The target is the PhoU domain-containing protein from Actinoalloteichus hoggarensis, possibly only one domain of it: MSVTDVVQQLRHAYSRLTTARQAAMVAENAIDEGRDVFDRDTMGSLRPQVDQICRLGRDAADDVRLAHIAIVAAQQFIDDYCVAVAGRGLAEFTPALGPSTARSGTPTALEAAPTDTGSPPNTNADRN
The binder is a 77-residue minibinder, and its starting sequence, the first reference, was: MAKNAKKELKNALKMLKKKFKPDGDDDDKKKVIKKIAKMAEKILDIIDDDDEDESPFLPAAIAFLRRVLRVLERRAR

Here is the predicted structure of the unmutated complex.
């Protein structure tokens, strides 16, 4: 199988993951909005069914959130692979800010890119 | 409203699960939908066990499920 064939298959997988990512985002939002309304409408209730439904909604939102994170990670993995084998990623078709293009190739670790381990204690603690 | 809404939600969930049965091996979209359908099924079971529409949480639970299932139906397209 040629590199071109592999990249084409990964392009299809990336596209399906984009659809799944969008579905996860919309589903998470719908669940969270519904949970918020349900919590308001049932505030103060001592019915065990209310607590059960709250937990089910929370668990579902958490599951969707974890799935969304995994989908993003899979897309990043595919993009990194395409860069490694074909010299270019797939993210330019998908609206990403292009974190892989921010890399200065592989040799950035030479001097300016220290590890984030125990980071220099002198820098700002929350420049974020 | 409660009985018809419950049956309508159960039918919508059943159709959604059929629509997202495996037509690819590991479709991540279907995994997301399946998690939500599982939640909806469990909530519907709770509603069905209560059976009475005098419960104040029942309209809220139905509205919650309608919102979620309607979103999932759109994404099934």
């Amino acid at each position: 199988m040629s590199v071109t064939d592999v990249v084409q298959q990964l392009r299809h997988a990336y596209s399906r993951l984009t659809t799944a990512r969008q579905a996860a985002m919309v589903a998470e939002n719908a669940i969270d909005e519904g949970r918020d309304v349900f919590d308001r409408d049932t505030m103060g209730s001592l019915r065990p069914q209310v607590d059960q439904i709250c937990r089910l909604g929370r668990d579902a939102a958490d599951d969707v959130r974890l799935a969304h994170i995994a989908i993003v990670a899979a897309q990043q993995f595919i993009d990194d692979y395409c860069v490694a084998v074909a010299g270019r990623g797939l993210a330019e078709f998908t609206p990403a800010l292009g974190p892989s293009t921010a890399r200065s190739g592989t040799p950035t670790a030479l001097e300016a890119a220290p590890t984030d381990t125990g980071s220099p204690p002198n820098t700002n603690a929350d420049r974020n | 409203m409660a009985k018809n809404a419950k049956k309508e939600l159960k039918n919508a969930l059943k159709m959604l699960k059929k629509k997202f049965k495996p037509d690819g091996d590991d479709d991540d979209k279907k995994k997301v939908i399946k998690k939500i359908a599982k939640m909806a099924e469990k909530i519907l079971d709770i509603i069905d066990d209560d059976d009475e529409d005098e419960s104040p949480f029942l309209p809220a639970a139905i509205a919650f499920l309608r919102r979620v299932l309607r979103v999932l139906e759109r994404r099934a397209r």
Every structure and every change in binding described here was computed by a structure prediction model, and nothing was measured.

The first variant carried two mutations, Ile36→Leu on the binder's second helix and Phe64→Asn on its third, and predicted binding was weaker than in the reference. Ile36 had been packed against the target's Ala27, Ile31 and Val64, and Phe64 against its Gly34, Arg35, Ile53 and Gly57. Neither replacement was placed with confidence. Asn is small and polar, so it probably suited the greasy part of the Phe64 site poorly, but the pair was tested together and the blame cannot be divided. Neither mutation was kept.

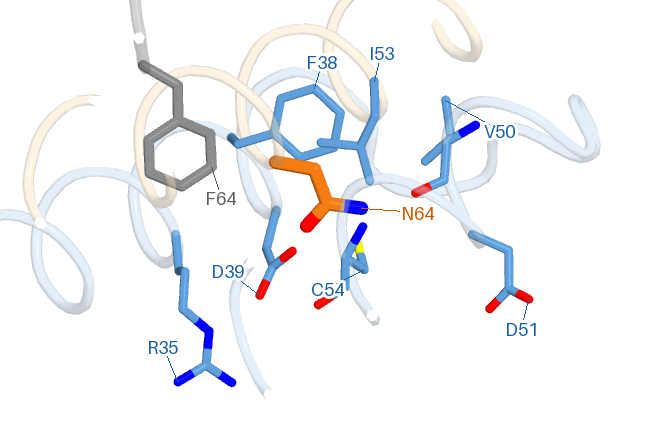
Phe64→Asn in orange over the earlier gray Phe, laid onto the earlier design's pose, with target residues including Arg35, Phe38, Val50 and Ile53 in blue. Only one of the repeated predictions is pictured each time, with dashes for its possible hydrogen bonds; the text follows the consensus of the predictions, so the two can differ.

Next came Ala60→Leu with Val71→Trp, both on the third helix, and the calculation disfavored the combination. Ala60 had touched the target's Phe38, while Val71 had rested on its Ala30. Both new side chains are larger than the ones they replaced, and the model settled on no reliable position for either. Crowding is a reasonable inference, though the variant does not show which position suffered. The reference stayed as it was.

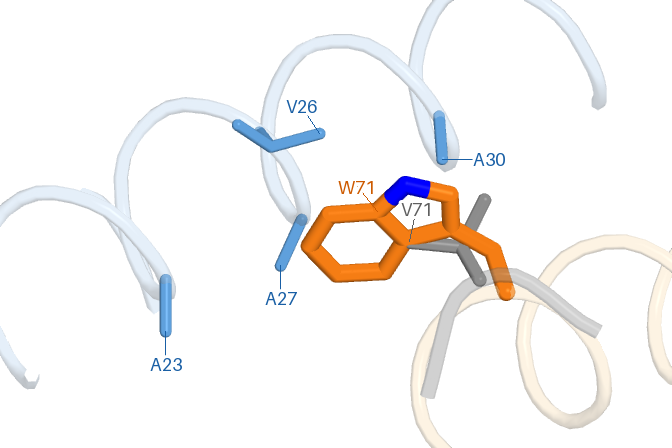
Val71→Trp beside the target's Ala23, Val26, Ala27 and Ala30.

A variant with the single mutation Ser55→Asp left predicted binding about the same. Residue 55 lies in the loop between the second and third helices, where Ser had hydrogen-bonded to the target's Arg47. Asp replaced that bond with a salt bridge to the same Arg, as its negative charge would allow. Elsewhere, the backbone of the binder's Asp25 gained a hydrogen bond to the target's Arg16. Neither change brought a predicted gain, and the contacts do not say why. Ser55 was retained.

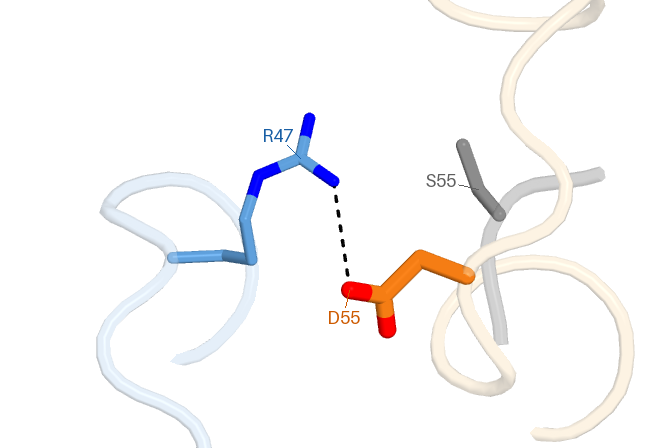
Ser55→Asp facing the target's Arg47.

Ile36→Gln was then tested alone, and predicted affinity decreased. The original Ile packed on Ala27, Ile31 and Val64 of the target, an entirely nonpolar set of neighbors. Gln brings a polar end group to that setting, which probably costs more than it returns, and its position was not predicted with confidence. Because nothing else changed, the loss belongs to this mutation. Ile36 remained in the reference.

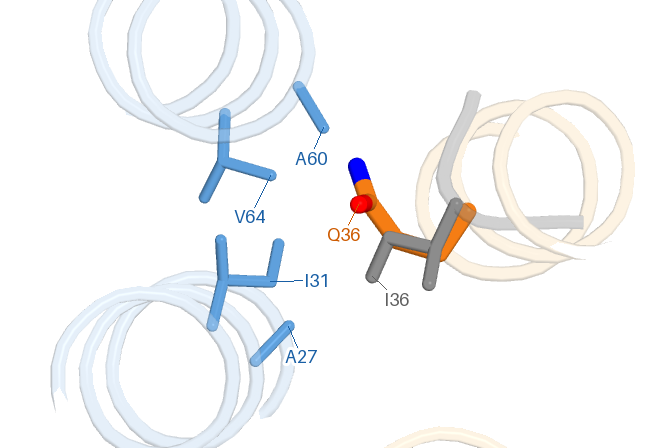
Ile36→Gln among the target's Ala27, Ile31, Ala60 and Val64.

Three mutations came together in the following variant, Asp28→Asn, Ala60→Val and Phe64→Leu, and predicted binding was reduced. Asp28, on the second helix, had contacted the target's Leu17 and Ile71; Ala60 had touched Phe38; Phe64 had covered Gly34, Arg35, Ile53 and Gly57. None of the three replacements had a dependable pose. Leu is nonpolar like Phe but smaller and not aromatic, so it may have filled the Phe64 site less fully. That remains a guess, since any of the three could have caused the loss. All were dropped.

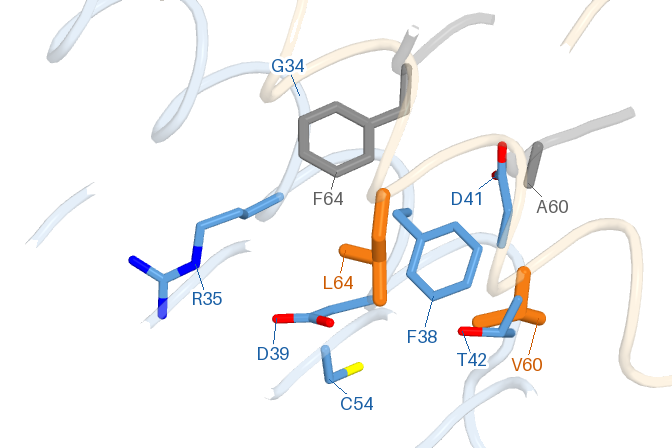
Phe64→Leu and Ala60→Val, laid onto the earlier design's pose, near target residues including Gly34, Arg35, Phe38 and Thr42.

Arg67→Met, a single mutation on the third helix, was disfavored by the calculation. Arg67 had both packed against the target's Glu33 and formed a salt bridge with it. Met cannot supply the positive charge, and the model was unsure where to put it. Loss of the charge pair may have contributed, but one substitution cannot separate the effect of charge from that of shape. Arg67 was kept.

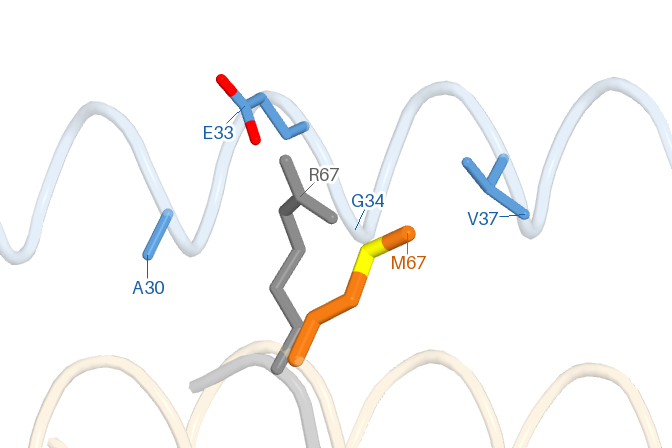
Arg67→Met beside the target's Ala30, Glu33, Gly34 and Val37.

With Phe64→Gln as its only mutation, the next variant was predicted to bind more weakly than the reference. The Phe had lain across Gly34, Arg35, Ile53 and Gly57 of the target. Gln has some length but is polar and lacks the aromatic ring, and its contacts could not be predicted reliably. A likely reason for the decrease is the loss of nonpolar packing, here attributable to position 64 alone. The Phe stayed.

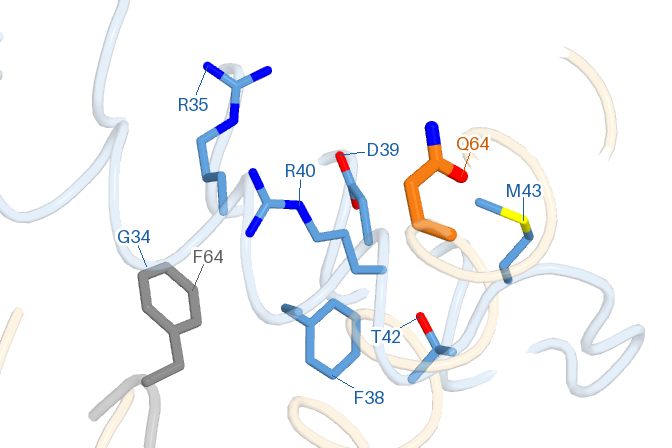
Phe64→Gln, laid onto the earlier design's pose, with target residues including Gly34, Arg35, Phe38 and Met43.

Phe64→Asn was also examined by itself, and predicted binding was again weaker. The same four target neighbors, Gly34, Arg35, Ile53 and Gly57, lost their aromatic partner, and Asn took up no well-defined place among them. Asn is shorter than Gln and just as unable to replace a large nonpolar surface. This result shows that the mutation is unfavorable without Ile36→Leu beside it, while leaving the effect of that Leu unknown. The reference did not change.

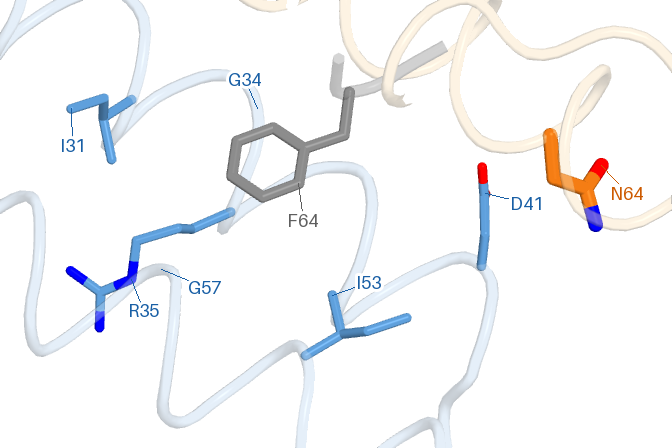
Phe64→Asn alone, laid onto the earlier design's pose, near the target's Ile31, Gly34, Arg35, Asp41, Ile53 and Gly57.

Another triple variant combined Phe57→Tyr, Ala61→Phe and Arg75→Lys, all on the third helix, and its predicted affinity decreased. Phe57 had packed on the target's Arg47, Gln49, Val50 and Ile53, Ala61 had made only slight contact with Phe38 and Ile53, and Arg75 had lain against Val26. None of the new side chains was confidently positioned. Tyr adds a polar hydroxyl and Phe adds bulk where Ala had been, so either could have been a poor fit, but the three effects cannot be separated. None was carried forward.

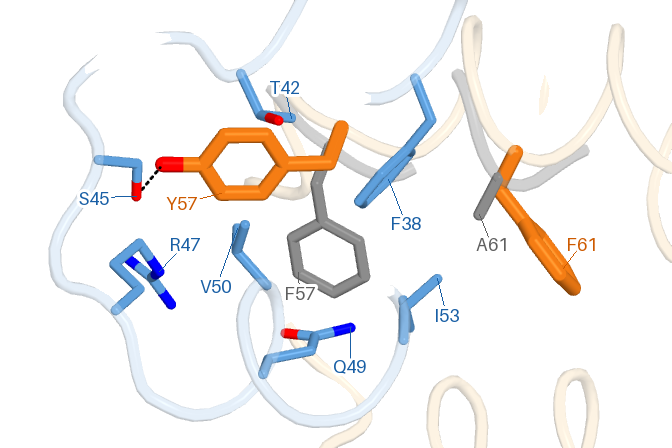
Phe57→Tyr and Ala61→Phe near target residues including Phe38, Arg47, Val50 and Ile53.

Ile43→Arg, Val68→Ala and Val71→Met were introduced together, and the calculation disfavored the result. On the second helix, Ile43 had packed on the target's Ile53 and Leu56; on the third, Val68 had met Ile31 and Val71 had met Ala30. No replacement had a trustworthy pose. The Arg is the sharpest change in chemistry, because it sets a charge against two aliphatic residues, and that makes it a plausible contributor. It was not tested apart from the others, and the reference kept all three original residues.

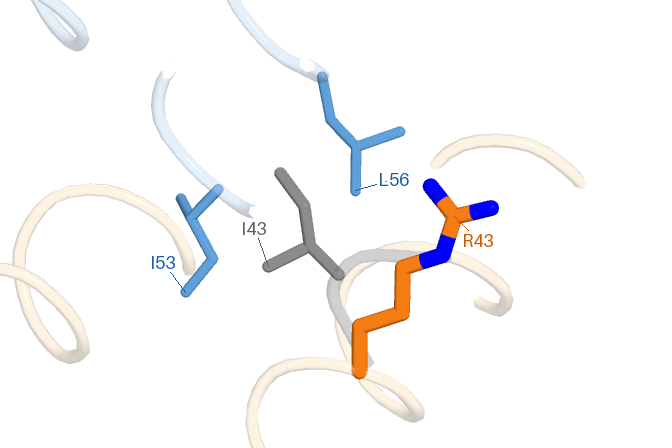
Ile43→Arg, laid onto the earlier design's pose, beside the target's Ile53 and Leu56.

The single mutation Phe57→Leu was strongly favored by the calculation, with predicted binding much stronger than in the reference. At the start of the third helix, Phe had touched the target's Arg47, Gln49, Val50 and Ile53. Leu kept the last three, gave up Arg47 and gained Phe38. Other binder residues also picked up target contacts: Lys35 with Val64, Arg67 with Gly34, and Leu72 with Ala30. A smaller aliphatic side chain may fit better here, although the contacts alone do not account for so large a gain. Leu57 became part of the new reference.

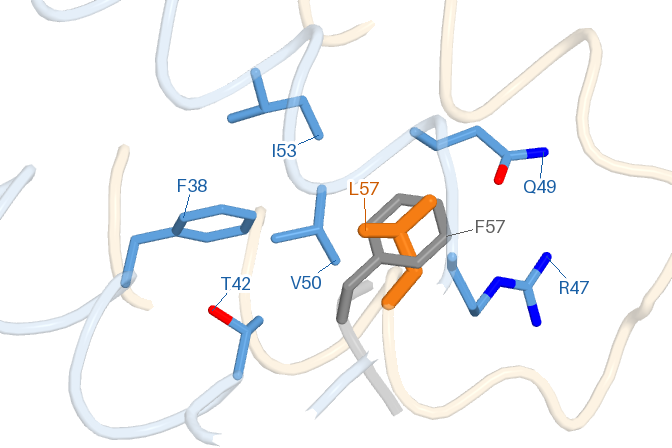
Phe57→Leu with the target's Phe38, Thr42, Arg47, Gln49, Val50 and Ile53.

Against that reference, Asp28→Glu and Leu57→Ala were tried as a pair, and predicted binding was reduced. Glu28 kept the contact with the target's Leu17 and added Ile71. Ala57 touched Phe38 and Val50 only lightly and no longer reached Gln49 or Ile53, while the binder's Asp50 gained a hydrogen bond to Gln49. The most likely cause is that Ala was too small to fill the place of Leu, though the Glu was not tested separately. Asp28 and Leu57 were both retained.

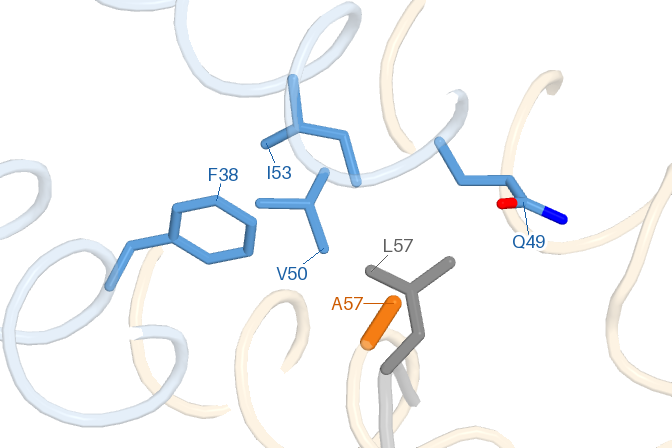
Leu57→Ala beside the target's Phe38, Gln49, Val50 and Ile53.

Ile36→Tyr, Ala60→Leu and Val68→Gln formed the next variant, and predicted binding was far weaker. In the reference, Ile36 packed on the target's Ala27 and Ile31, Ala60 on Phe38, and Val68 on Ala30. All three replacements lacked a confident placement. Tyr and Leu are bulkier than the residues they replaced, and Gln brings polarity to a nonpolar contact; any of these could have hurt, and the variant does not rank them. The reference was left alone.

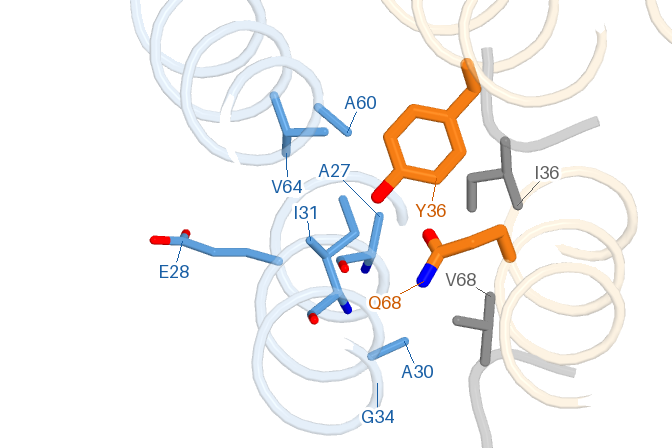
Ile36→Tyr and Val68→Gln near target residues including Ala27, Ala30, Ile31 and Val64.

A variant joining Lys29→Arg, Ala61→Val and Arg67→Trp was heavily disfavored. Lys29, on the second helix, had packed on the target's Ala20 and Ala23, and Ala61 had grazed Phe38 and Ile53. Arg67 had contacted Glu33, Gly34 and Val37 and kept its salt bridge with Glu33. None of these contacts was confidently replaced. Trp is very large and carries no charge to pair with Glu33, so it is a plausible source of trouble, but not a proven one. All three mutations were discarded.

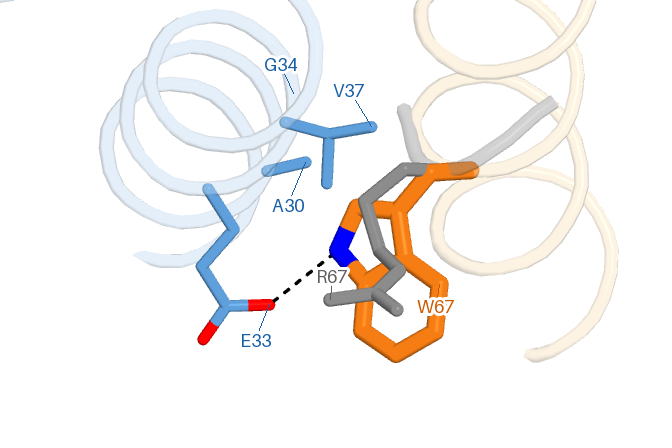
Arg67→Trp beside the target's Ala30, Glu33, Gly34 and Val37.

Ala60→His and Ala61→Glu, neighbors on the third helix, together gave a large drop in predicted affinity. The two Ala residues had sat close to the target's Phe38, with Ala61 also brushing Ile53. Neither new side chain found a reliable pose. Both are larger and more polar than Ala, which probably suits this nonpolar contact badly, though their separate shares are unknown. Both Ala residues stayed in the reference.

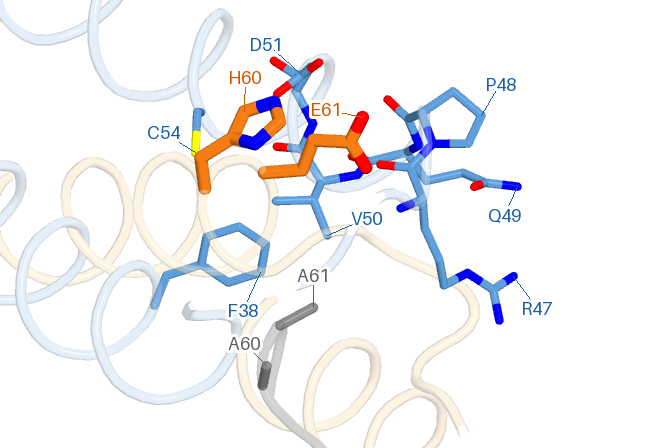
Ala61→Glu and Ala60→His, laid onto the earlier design's pose, near target residues including Phe38, Arg47, Val50 and Ile53.

Met1→Ser, Lys35→Ile and Glu54→Asp were made together, and predicted binding was stronger. Residues 1 and 54 lie in loops and had no steady target contact before or after. Lys35, on the second helix, had packed on the target's Asp63 and Val64; Ile35 kept both and added Ala60. A nonpolar side chain suits Ala60 and Val64, so Ile35 is the likeliest source of the gain, but the other two mutations were never separated from it. All three entered the reference.

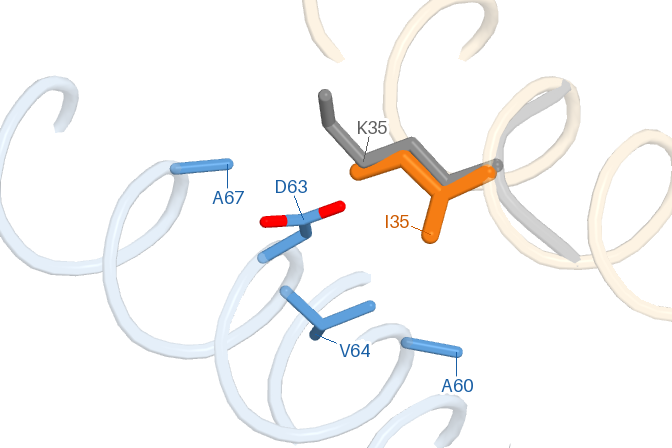
Lys35→Ile with the target's Ala60, Asp63, Val64 and Ala67.

Asp50→Thr, Glu52→Lys and Phe64→Trp followed as a group, and the predicted loss of binding was large. Asp50 and Glu52, in the loop before the third helix, had each formed a salt bridge with the target's Arg47. Phe64 had packed on Gly34, Arg35, Phe38, Ile53 and Gly57. No new side chain was placed dependably. Thr removes one negative charge and Lys reverses the other, which would be expected to weaken the attraction to Arg47; the larger Trp may have added to the loss. The original three residues were kept.

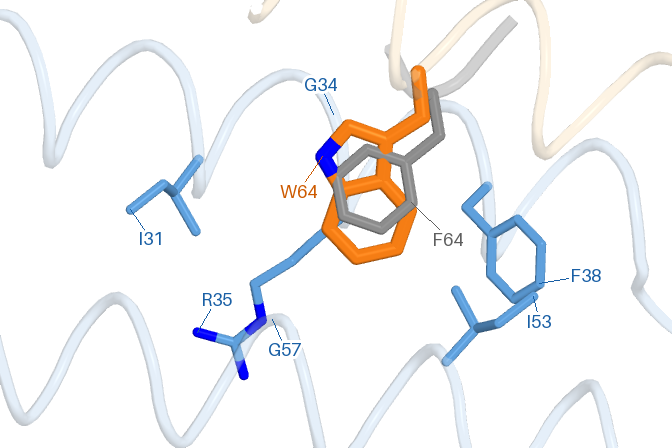
Phe64→Trp among the target's Ile31, Gly34, Arg35, Phe38, Ile53 and Gly57.

Arg67→Ile and Arg75→Leu, two mutations on the third helix, were favored by the calculation as a pair. Ile67 lost the salt bridge with the target's Glu33 but still packed on Glu33, Gly34 and Val37, and it added Ala30. Leu75 moved from Val26 to Ala23. Some contacts disappeared elsewhere: Ile36 with Ile31, Leu57 with Ile53, and Val71 with Glu33. Nonpolar packing may have outweighed these losses, but the pair does not show which mutation helped. Since Arg67→Met also gave up the charge and was disfavored in an earlier reference, charge alone cannot explain both results. Both mutations were carried forward.

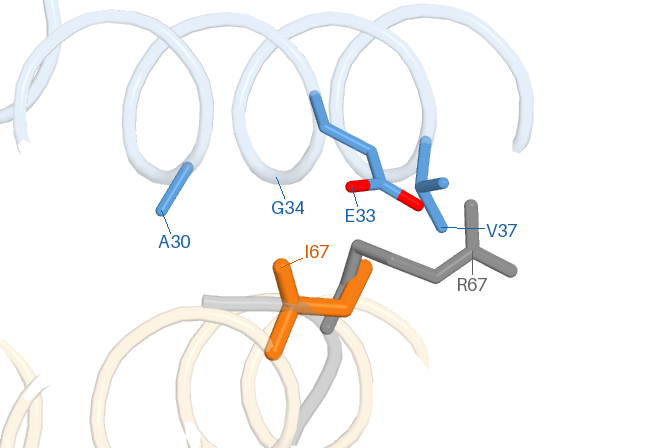
Arg67→Ile beside the target's Ala30, Glu33, Gly34 and Val37.

That variant was the best design overall, with predicted binding far stronger than at the start. It differs from the starting sequence by Met1→Ser, Lys35→Ile, Glu54→Asp, Phe57→Leu, Arg67→Ile and Arg75→Leu: SAKNAKKELKNALKMLKKKFKPDGDDDDKKKVIKIIAKMAEKILDIIDDDDEDDSPLLPAAIAFLRIVLRVLERLAR

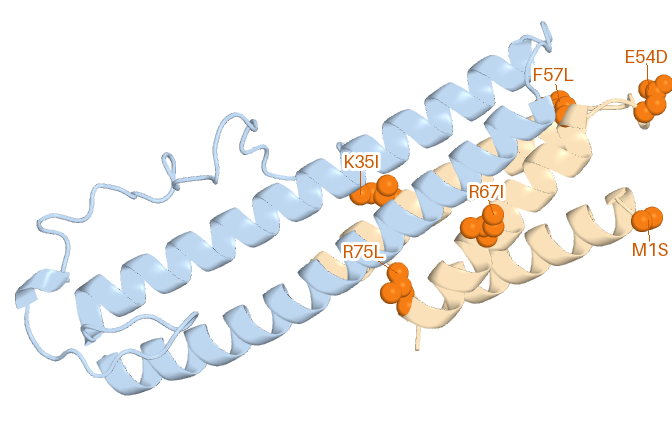
The whole final complex, with the target in pale blue, the binder in pale orange and the side chains that differ from the start as orange spheres.

The predictions favor a binder that presents two mostly nonpolar helices to this target, with a negatively charged loop between them. On the second helix, position 36 should stay Ile, since Gln alone was unfavorable there; Ile43 also packs on aliphatic target residues, and Ile at 35 looks useful though it was never isolated. On the third helix, position 57 favors Leu over Phe, with Ala probably too small. Position 64 favors Phe: Asn and Gln each failed alone in the calculation, and Leu and Trp appeared only in weaker combinations. Ala is the cautious choice at 60 and 61, where every larger residue tried belonged to a disfavored group, and Val likewise at 68 and 71. Ile at 67 and Leu at 75 did well together, but Met and Trp at 67 did not share that success. In the loop, Asp50 and Glu52 should remain acidic to face the target's Arg47, while position 55 accepts either Ser or Asp. What to avoid, on this evidence, is polarity at 36 and 64, and, with less certainty, added bulk around the target's Phe38 or the loss of negative charge near Arg47.